The target was signal peptidase I from Cyanophyceae.

Target sequence: MLNKTRIFGGAVSGLFGLFWVNTSLAITCDRTNFESRYLVSGSMLPTLQIDDRVIIDKLIYRSTKPKRGDIILFNPTPALEQQNFKDPFIHRVIGLPGERIQVKKGKVFINRKPLTENYLSEPPKYNWGPIKIPANSYAVLGDNRNNSYDSHYWGFLPRNLIIGKAISIWFPPERKRSLINSPLPNCPLF

Starting antibody Fv, numbered sequentially along each chain: VH: EVQLVESGGGLVQPGGSLRLSCAASGFTIINSLIHWVRQAPGKGLEWVAKIKAKYGTTYYADSVKGRFTISADTSKNTAYLQMNSLRAEDTAVYYCSRDLLINGIFVMAYWGQGTLVTVSS VL: DIQMTQSPSSLSASVGDRVTITCRASQDISYKLAWYQQKPGKAPKLLIYSASTLQSGVPSRFSGSRSGTDFTLTISSLQPEDFATYYCQQAFQLYPATFGQGTKVEIK

Modelled complex:
Amino acid sequence: MLNKTRIFGGAVSGLFGLFWVNTSLAITCDRTNFESRYLVSGSMLPTLQIDDRVIIDKLIYRSTKPKRGDIILFNPTPALEQQNFKDPFIHRVIGLPGERIQVKKGKVFINRKPLTENYLSEPPKYNWGPIKIPANSYAVLGDNRNNSYDSHYWGFLPRNLIIGKAISIWFPPERKRSLINSPLPNCPLF
Amino acid sequence: EVQLVESGGGLVQPGGSLRLSCAASGFTIINSLIHWVRQAPGKGLEWVAKIKAKYGTTYYADSVKGRFTISADTSKNTAYLQMNSLRAEDTAVYYCSRDLLINGIFVMAYWGQGTLVTVSS
Amino acid sequence: DIQMTQSPSSLSASVGDRVTITCRASQDISYKLAWYQQKPGKAPKLLIYSASTLQSGVPSRFSGSRSGTDFTLTISSLQPEDFATYYCQQAFQLYPATFGQGTKVEIK
Repeated sequence: MLNKTRIFGGAVSGLFGLFWVNTSLAITCDRTNFESRYLVSGSMLPTLQIDDRVIIDKLIYRSTKPKRGDIILFNPTPALEQQNFKDPFIHRVIGLPGERIQVKKGKVFINRKPLTENYLSEPPKYNWGPIKIPANSYAVLGDNRNNSYDSHYWGFLPRNLIIGKAISIWFPPERKRSLINSPLPNCPLF
Repeated sequence: EVQLVESGGGLVQPGGSLRLSCAASGFTIINSLIHWVRQAPGKGLEWVAKIKAKYGTTYYADSVKGRFTISADTSKNTAYLQMNSLRAEDTAVYYCSRDLLINGIFVMAYWGQGTLVTVSS
Repeated sequence: DIQMTQSPSSLSASVGDRVTITCRASQDISYKLAWYQQKPGKAPKLLIYSASTLQSGVPSRFSGSRSGTDFTLTISSLQPEDFATYYCQQAFQLYPATFGQGTKVEIK
């Protein structure tokens, strides 16, 4: 039996402080907005390891757009399905719609400016582009740059194939941590 | 039938340059991953470079990086290897090959006959 | 980088012999290994992919197997046309494409 979601409106602490109480939106954890996924690939090393279990927020992109640096779960493109890839992928958003992306001399360039990427253990050893990212599409790369089957091989990811944002590693316990800068949703089973 | 035909090999002095060609037929090079692999006399296979022409993606072995350039002309259905600042250790038969994607794995299923490059004074 | 170590570097055998060639990966590469045959003066030819799957047109006397990071190519009954050098290649990493150093099979 699910807990009731309370219907509420926004309010602010009263000006007099002592007489007013802000009513904040009470947010309950709706588990249908989240899922747990088990990693079988090393494409996101060192950030995600094989056998990590990650929590995917499926709600965030209903009201916001994917941002550079987000780690996202997504369905294979039609071309990838023709190559018999049936399971979702997990990679980092590196290029946004309309941007020029290029990889050269161990660095990613976005609109001709080098991108600082502190999550990499090894720079990319390949060259890619320059190429313009189509409208409503993203360039996604694995953090294990030289061992990732990602956009530099198969091209760009349409927005509609994005399932959600990876927000935490919850298992194994010694690897439990947040993947985002904001507070995690308060969902006890996570 | 898939075919790959290498050409442009020959004798060149150290420090010289040479351009190899890999003419493809039976498939379109724009949608393919093309490799160059070399074999020095009496030695094993050494991967050199690869290109995915559709996205301009290239990767080089450390031994040739900065000296060799892989490219493709999709209108001629041909890949190239521009070899500059050649050294004696670049002496080899150069093969081009096309990957076949099988069960999520790239495998070099198609090979050309090779073209000999000799770097000698 | 993943290193592929083949053994032996060469061998001699008689027609009809069972021949085995091994290839060890420096780390777990799952089933992602291919075997190639190269006859003198010829380009390499794909024999086996995914560790154990024969390429179309390859005789059934060839087989491949895996035990952990050890991979084996077997020729159950050696034929005169099997005189060649055999290479393994890891297909686990996209970069670089690493070959073993080769095993030369000579027929007595």

None of these antibodies was made or assayed, so all structures and effects on binding are predictions.

The first design combined heavy-chain Y55F/G56D with light-chain L94N. Tyr55 had lain against target Tyr153, Trp154 and Gly155, hydrogen bonding to Trp128 and the Trp154 backbone, while Gly56 grazed target residues 127–129. Leu94 had rested on target Ser148, Tyr149 and Tyr153, its backbone bonded to Asn147. The modelled interaction got much weaker than in the starting Fv, the initial reference. No reliable pose emerged, and no single substitution could be blamed.

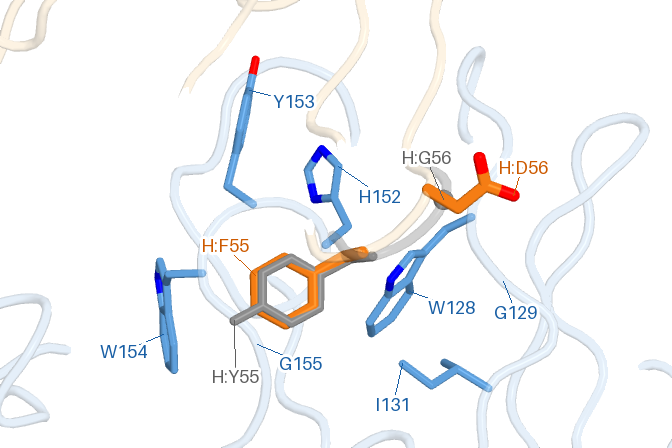
Heavy-chain Y55F/G56D near target Trp128, Tyr153 and Trp154, with old side chains gray, new ones orange and target residues blue. These views use one predicted model apiece and draw its polar contacts as dashes; the text counts only contacts that most of the models share.

Light-chain Y95H replaced a ring that contacted target Tyr126, Asn146, His152 and Tyr153, with a hydrogen bond to His152. It was predicted to be harmless, but was not kept. Histidine only brushed Asn146, suggesting that the tyrosine's contacts were dispensable.

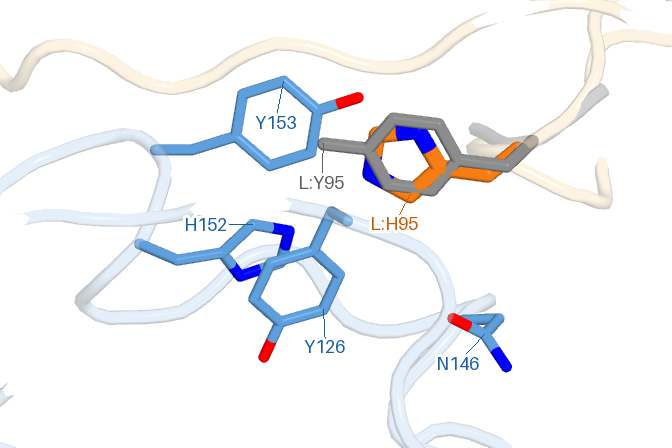
Light-chain Y95H with target Tyr126, Asn146, His152 and Tyr153.

Next came heavy-chain G56E/Y59F with light-chain F92P. Gly56 had skimmed target residues 127–129, Tyr59 had leaned on target Lys125 and Tyr126, and Phe92 had just reached target Asn147. Predicted binding hardly moved, and the reference stayed. Phe59 held on to Tyr126, Glu56 grazed Asn127 and Pro92 made no lasting contact. The hydroxyl of Tyr59 seemed unnecessary here.

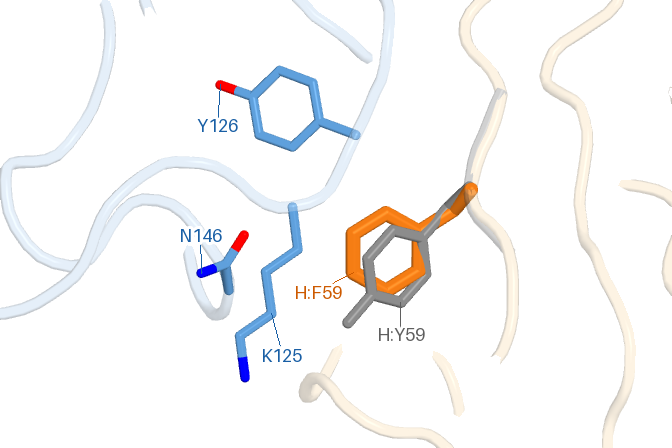
Heavy-chain Y59F with target Lys125, Tyr126 and Asn146.

Light-chain L94V shortened the side chain resting on target Ser148, Tyr149 and Tyr153. By the model, this design was far less likely to bind, and its placement was uncertain. Valine is also hydrophobic, so leucine's reach and shape probably mattered.

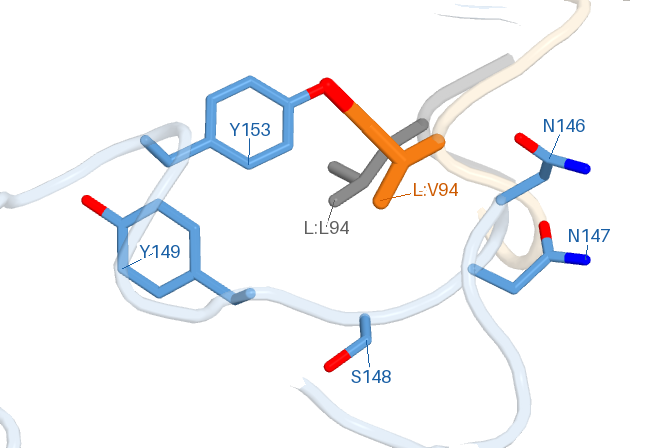
Light-chain L94V with target Asn147, Ser148, Tyr149 and Tyr153.

Heavy-chain Y55Q/T57V was paired with light-chain L94A. Tyr55 and Leu94 had both touched target Tyr153, and Thr57 had sat against target His152, bonding to its backbone. The combination was predicted to be very harmful and gave no dependable pose. Losing the ring, the threonine hydroxyl or leucine's bulk could each have contributed.

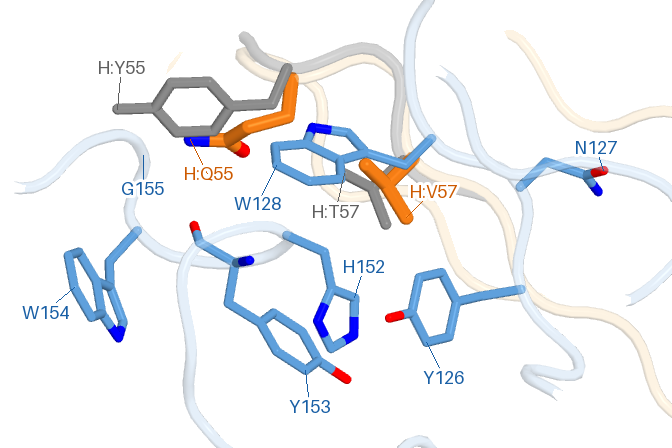
Heavy-chain Y55Q/T57V, overlaid on the reference pose, with target His152, Tyr153 and Trp154.

Heavy-chain Y55T changed only the tyrosine spanning target residues 153–155. The modelled interaction weakened sharply, leaving no trustworthy pose. Threonine retains a hydroxyl, but presumably could neither cover that surface nor reach the Trp154 backbone.

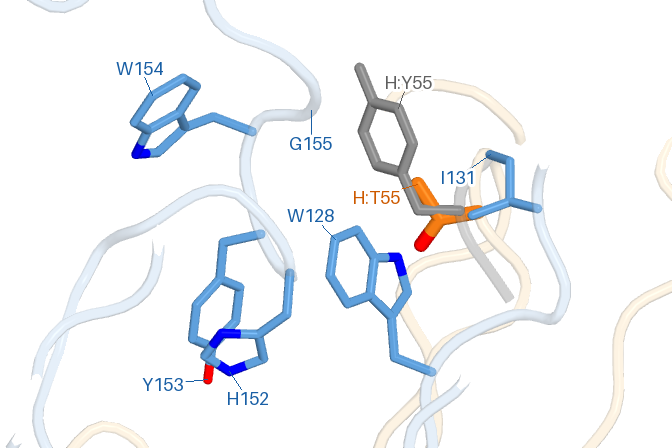
Heavy-chain Y55T, overlaid on the reference pose, with target Trp128, Tyr153, Trp154 and Gly155.

Heavy-chain G56R added a long side chain where glycine had scarcely met target Asn127, Trp128 and Gly129. It was predicted to be helpful and became the reference. Arg56 settled against Gly129, bonding to it backbone to backbone, and also hydrogen bonded to the Pro130 backbone. Arginine can donate hydrogen bonds to exposed carbonyls, which may have secured this loop.

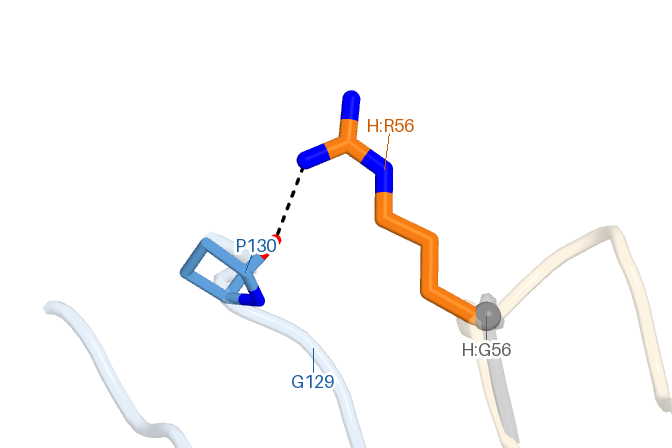
Heavy-chain G56R with target Gly129 and Pro130.

Heavy-chain Y55D/L101R was then joined by light-chain L94A. Tyr55 had covered target residues 153–155, Leu101 had touched target Gln83, Phe85 and Tyr149, and Leu94 had met target Ser148, Tyr149 and Tyr153. The model made binding much less likely and could not place the antibody reliably. Charges at nonpolar contacts and a shortened residue 94 were all plausible causes.

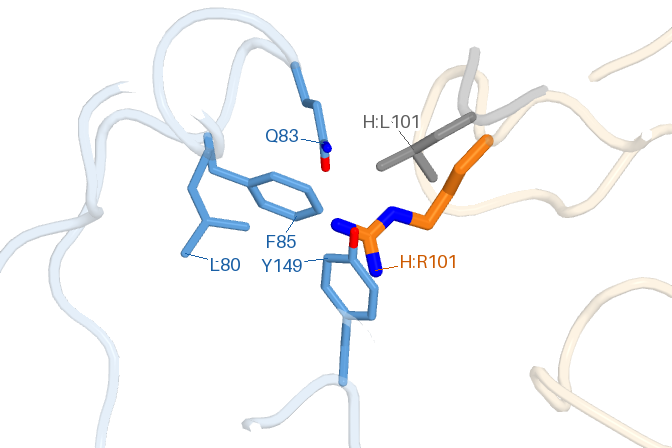
Heavy-chain L101R, overlaid on the reference pose, with target Gln83, Phe85 and Tyr149.

In heavy-chain L100E/G104K with light-chain S30R, Leu100 and Ser30 had lacked stable contacts, and Gly104 had grazed target Phe85. The modelled interaction got stronger, making this the reference. Lys104 lay against Phe85, perhaps through its aliphatic stem, Arg30 brushed target Val40 and Ile50, and Glu100 had no persistent partner. Their individual contributions were not separated.

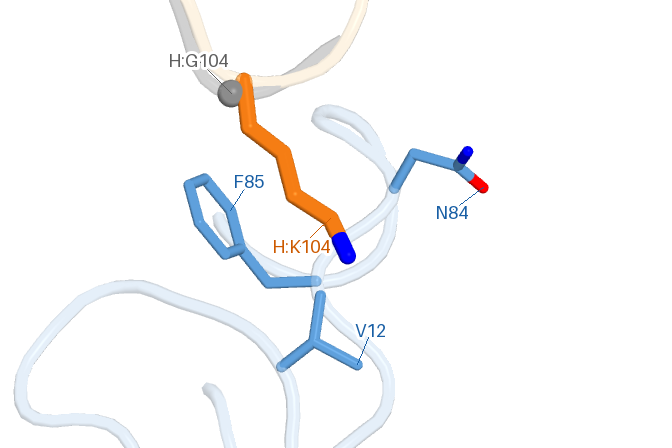
Heavy-chain G104K with target Val12, Asn84 and Phe85.

Light-chain F92Y added a hydroxyl to a ring that only just reached target Asn147. The substitution was predicted to be neutral and was not retained. Tyrosine made the same glancing contact, as might be expected at the interface's edge.

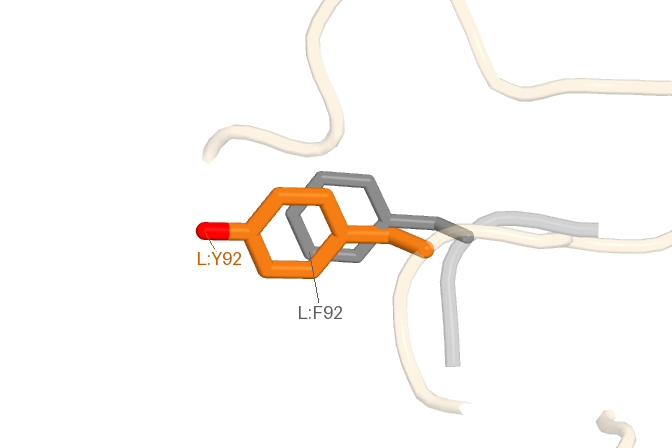
Light-chain F92Y, with no target residue near enough to be drawn.

Another design combined heavy-chain Y59F/K104R with light-chain L94E. Tyr59 had contacted target Lys125 and Tyr126, Lys104 target Phe85, and Leu94 target Ser148, Tyr149 and Tyr153. Together they were predicted to be strongly harmful. Phe59 lay against Tyr126, His152 and Tyr153, and Arg104 stayed on Phe85. Glu94 bonded to Tyr153 but left Ser148 and Tyr149, while light-chain Tyr95 lost its hydrogen bonds. Given the valine result, losing leucine was the likeliest cause, though it was not isolated.

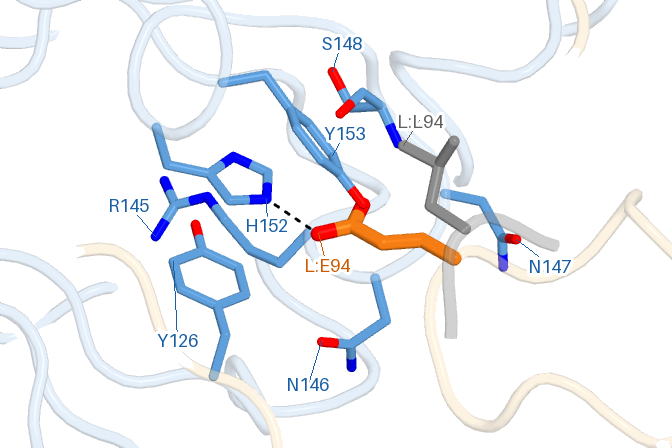
Light-chain L94E with target Asn147, Ser148 and Tyr153.

Heavy-chain I102P altered a CDR-H3 residue with no lasting target contact. The modelled interaction got weaker. Pro102 reached target Gln83, but heavy-chain Leu101 and Lys104 came away from target Phe85, possibly because proline constrained the loop.

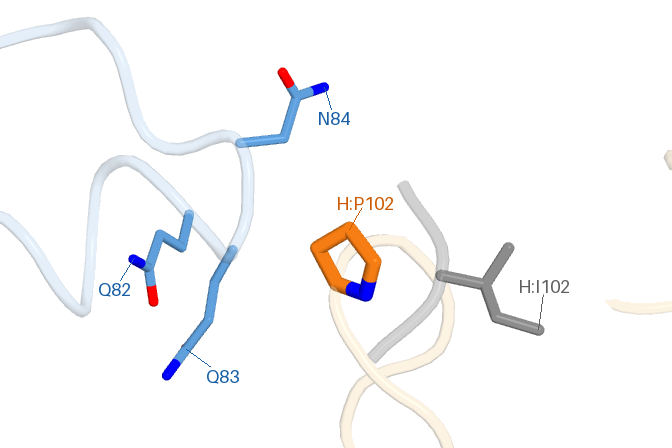
Heavy-chain I102P, with the old antibody overlaid on the new pose, near target Gln82, Gln83 and Asn84.

Light-chain Y95S removed the ring touching target Tyr126, Asn146 and Tyr153 and hydrogen bonding to His152 and Tyr153. The design was about as likely to bind, by the model, and the reference was unchanged. Serine still bonded to Tyr153, and heavy-chain Lys50 and Lys52 gained contacts with that residue, perhaps compensating.

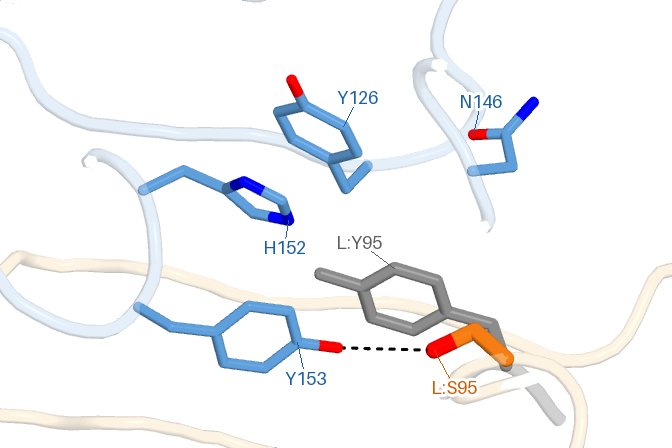
Light-chain Y95S with target Tyr126, Asn146, His152 and Tyr153.

Light-chain Y95V exchanged the same tyrosine, with the same contacts, for a branched nonpolar residue. This was predicted to be harmful. Valine merely grazed target Asn146, but so had histidine, so contacts alone did not explain the difference. The site may prefer a polar side chain.

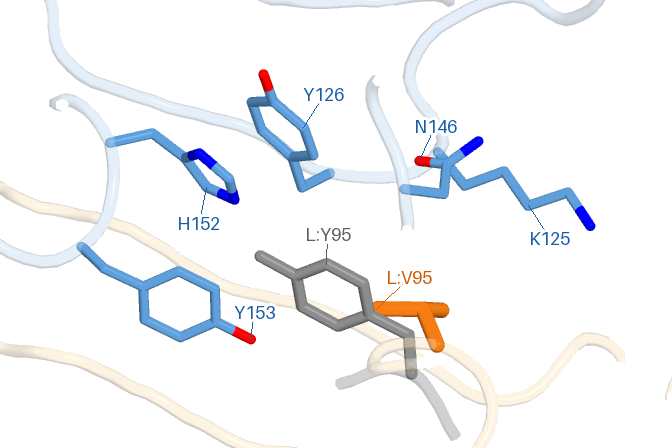
Light-chain Y95V with target Tyr126, Asn146, His152 and Tyr153.

Heavy-chain S32Y/I102P/N103G changed residues that all lacked stable target contacts. The design was more likely to bind, by the model, and became the reference. Pro102 rested on target Gln83 and Gly103 bonded to it backbone to backbone, although Leu101 and Lys104 again left Phe85. Since proline alone had been unfavorable, a flexible glycine beside it may have let the loop fit. Tyr32 stayed clear of the target, but an indirect contribution remained possible.

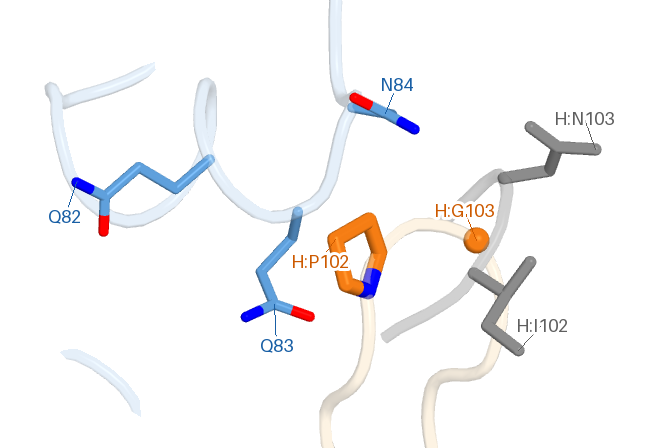
Heavy-chain I102P/N103G, with the old antibody overlaid on the new pose, near target Gln82, Gln83 and Asn84.

Heavy-chain R56E/E100P/I105Y followed. Arg56 had held target Gly129 and Pro130, Glu100 had by now formed hydrogen bonds to target Gln83 and Tyr149, and Ile105 had nestled against target Gln83, Phe85 and Tyr149. The modelled interaction became far weaker, with no credible pose. Lost hydrogen bonds, a stiffened loop or crowding by tyrosine could each have been responsible.

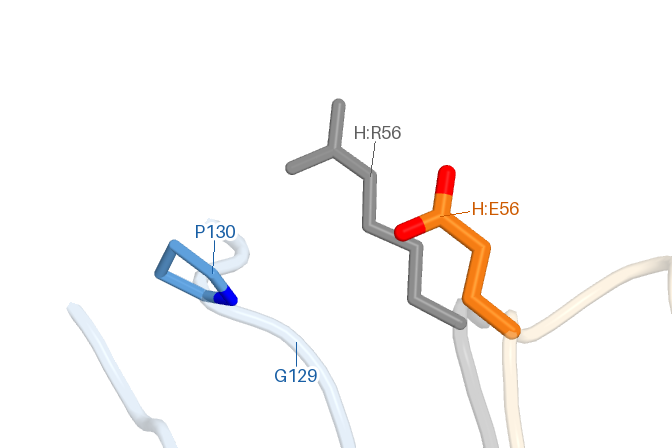
Heavy-chain R56E with target Gly129 and Pro130.

The best design overall carried heavy-chain S32Y/G56R/L100E/I102P/N103G/G104K and light-chain S30R. It had a confidently modelled interface and was predicted to be far more likely to bind than the starting Fv.

Final sequence: VH: EVQLVESGGGLVQPGGSLRLSCAASGFTIINYLIHWVRQAPGKGLEWVAKIKAKYRTTYYADSVKGRFTISADTSKNTAYLQMNSLRAEDTAVYYCSRDELPGKIFVMAYWGQGTLVTVSS VL: DIQMTQSPSSLSASVGDRVTITCRASQDIRYKLAWYQQKPGKAPKLLIYSASTLQSGVPSRFSGSRSGTDFTLTISSLQPEDFATYYCQQAFQLYPATFGQGTKVEIK

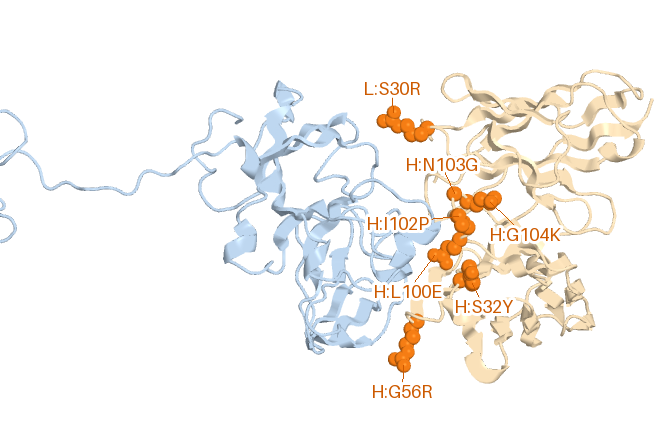
The final complex, with the target pale blue, the antibody pale orange and side chains that differ from the start as orange spheres.

Overall, the predictions favored an interface built around target Tyr149 and residues 152–155. The clearest needs were a large tyrosine ring at heavy-chain 55 and leucine's hydrophobic reach at light-chain 94, since every design replacing either fared far worse. Arginine at heavy-chain 56 added backbone contacts along target Gly129 and Pro130. In CDR-H3, the model favored Pro102 with Gly103 against target Gln83, alongside a hydrogen-bonding Glu100 and a nonpolar Ile105, although neither of those was varied alone. Light-chain 92 accepted either phenylalanine or tyrosine, and light-chain 95 tolerated tyrosine, histidine or serine. The predictions argued against smaller or charged residues at heavy-chain 55 and light-chain 94, valine at light-chain 95, and proline at heavy-chain 102 without its accompanying substitutions.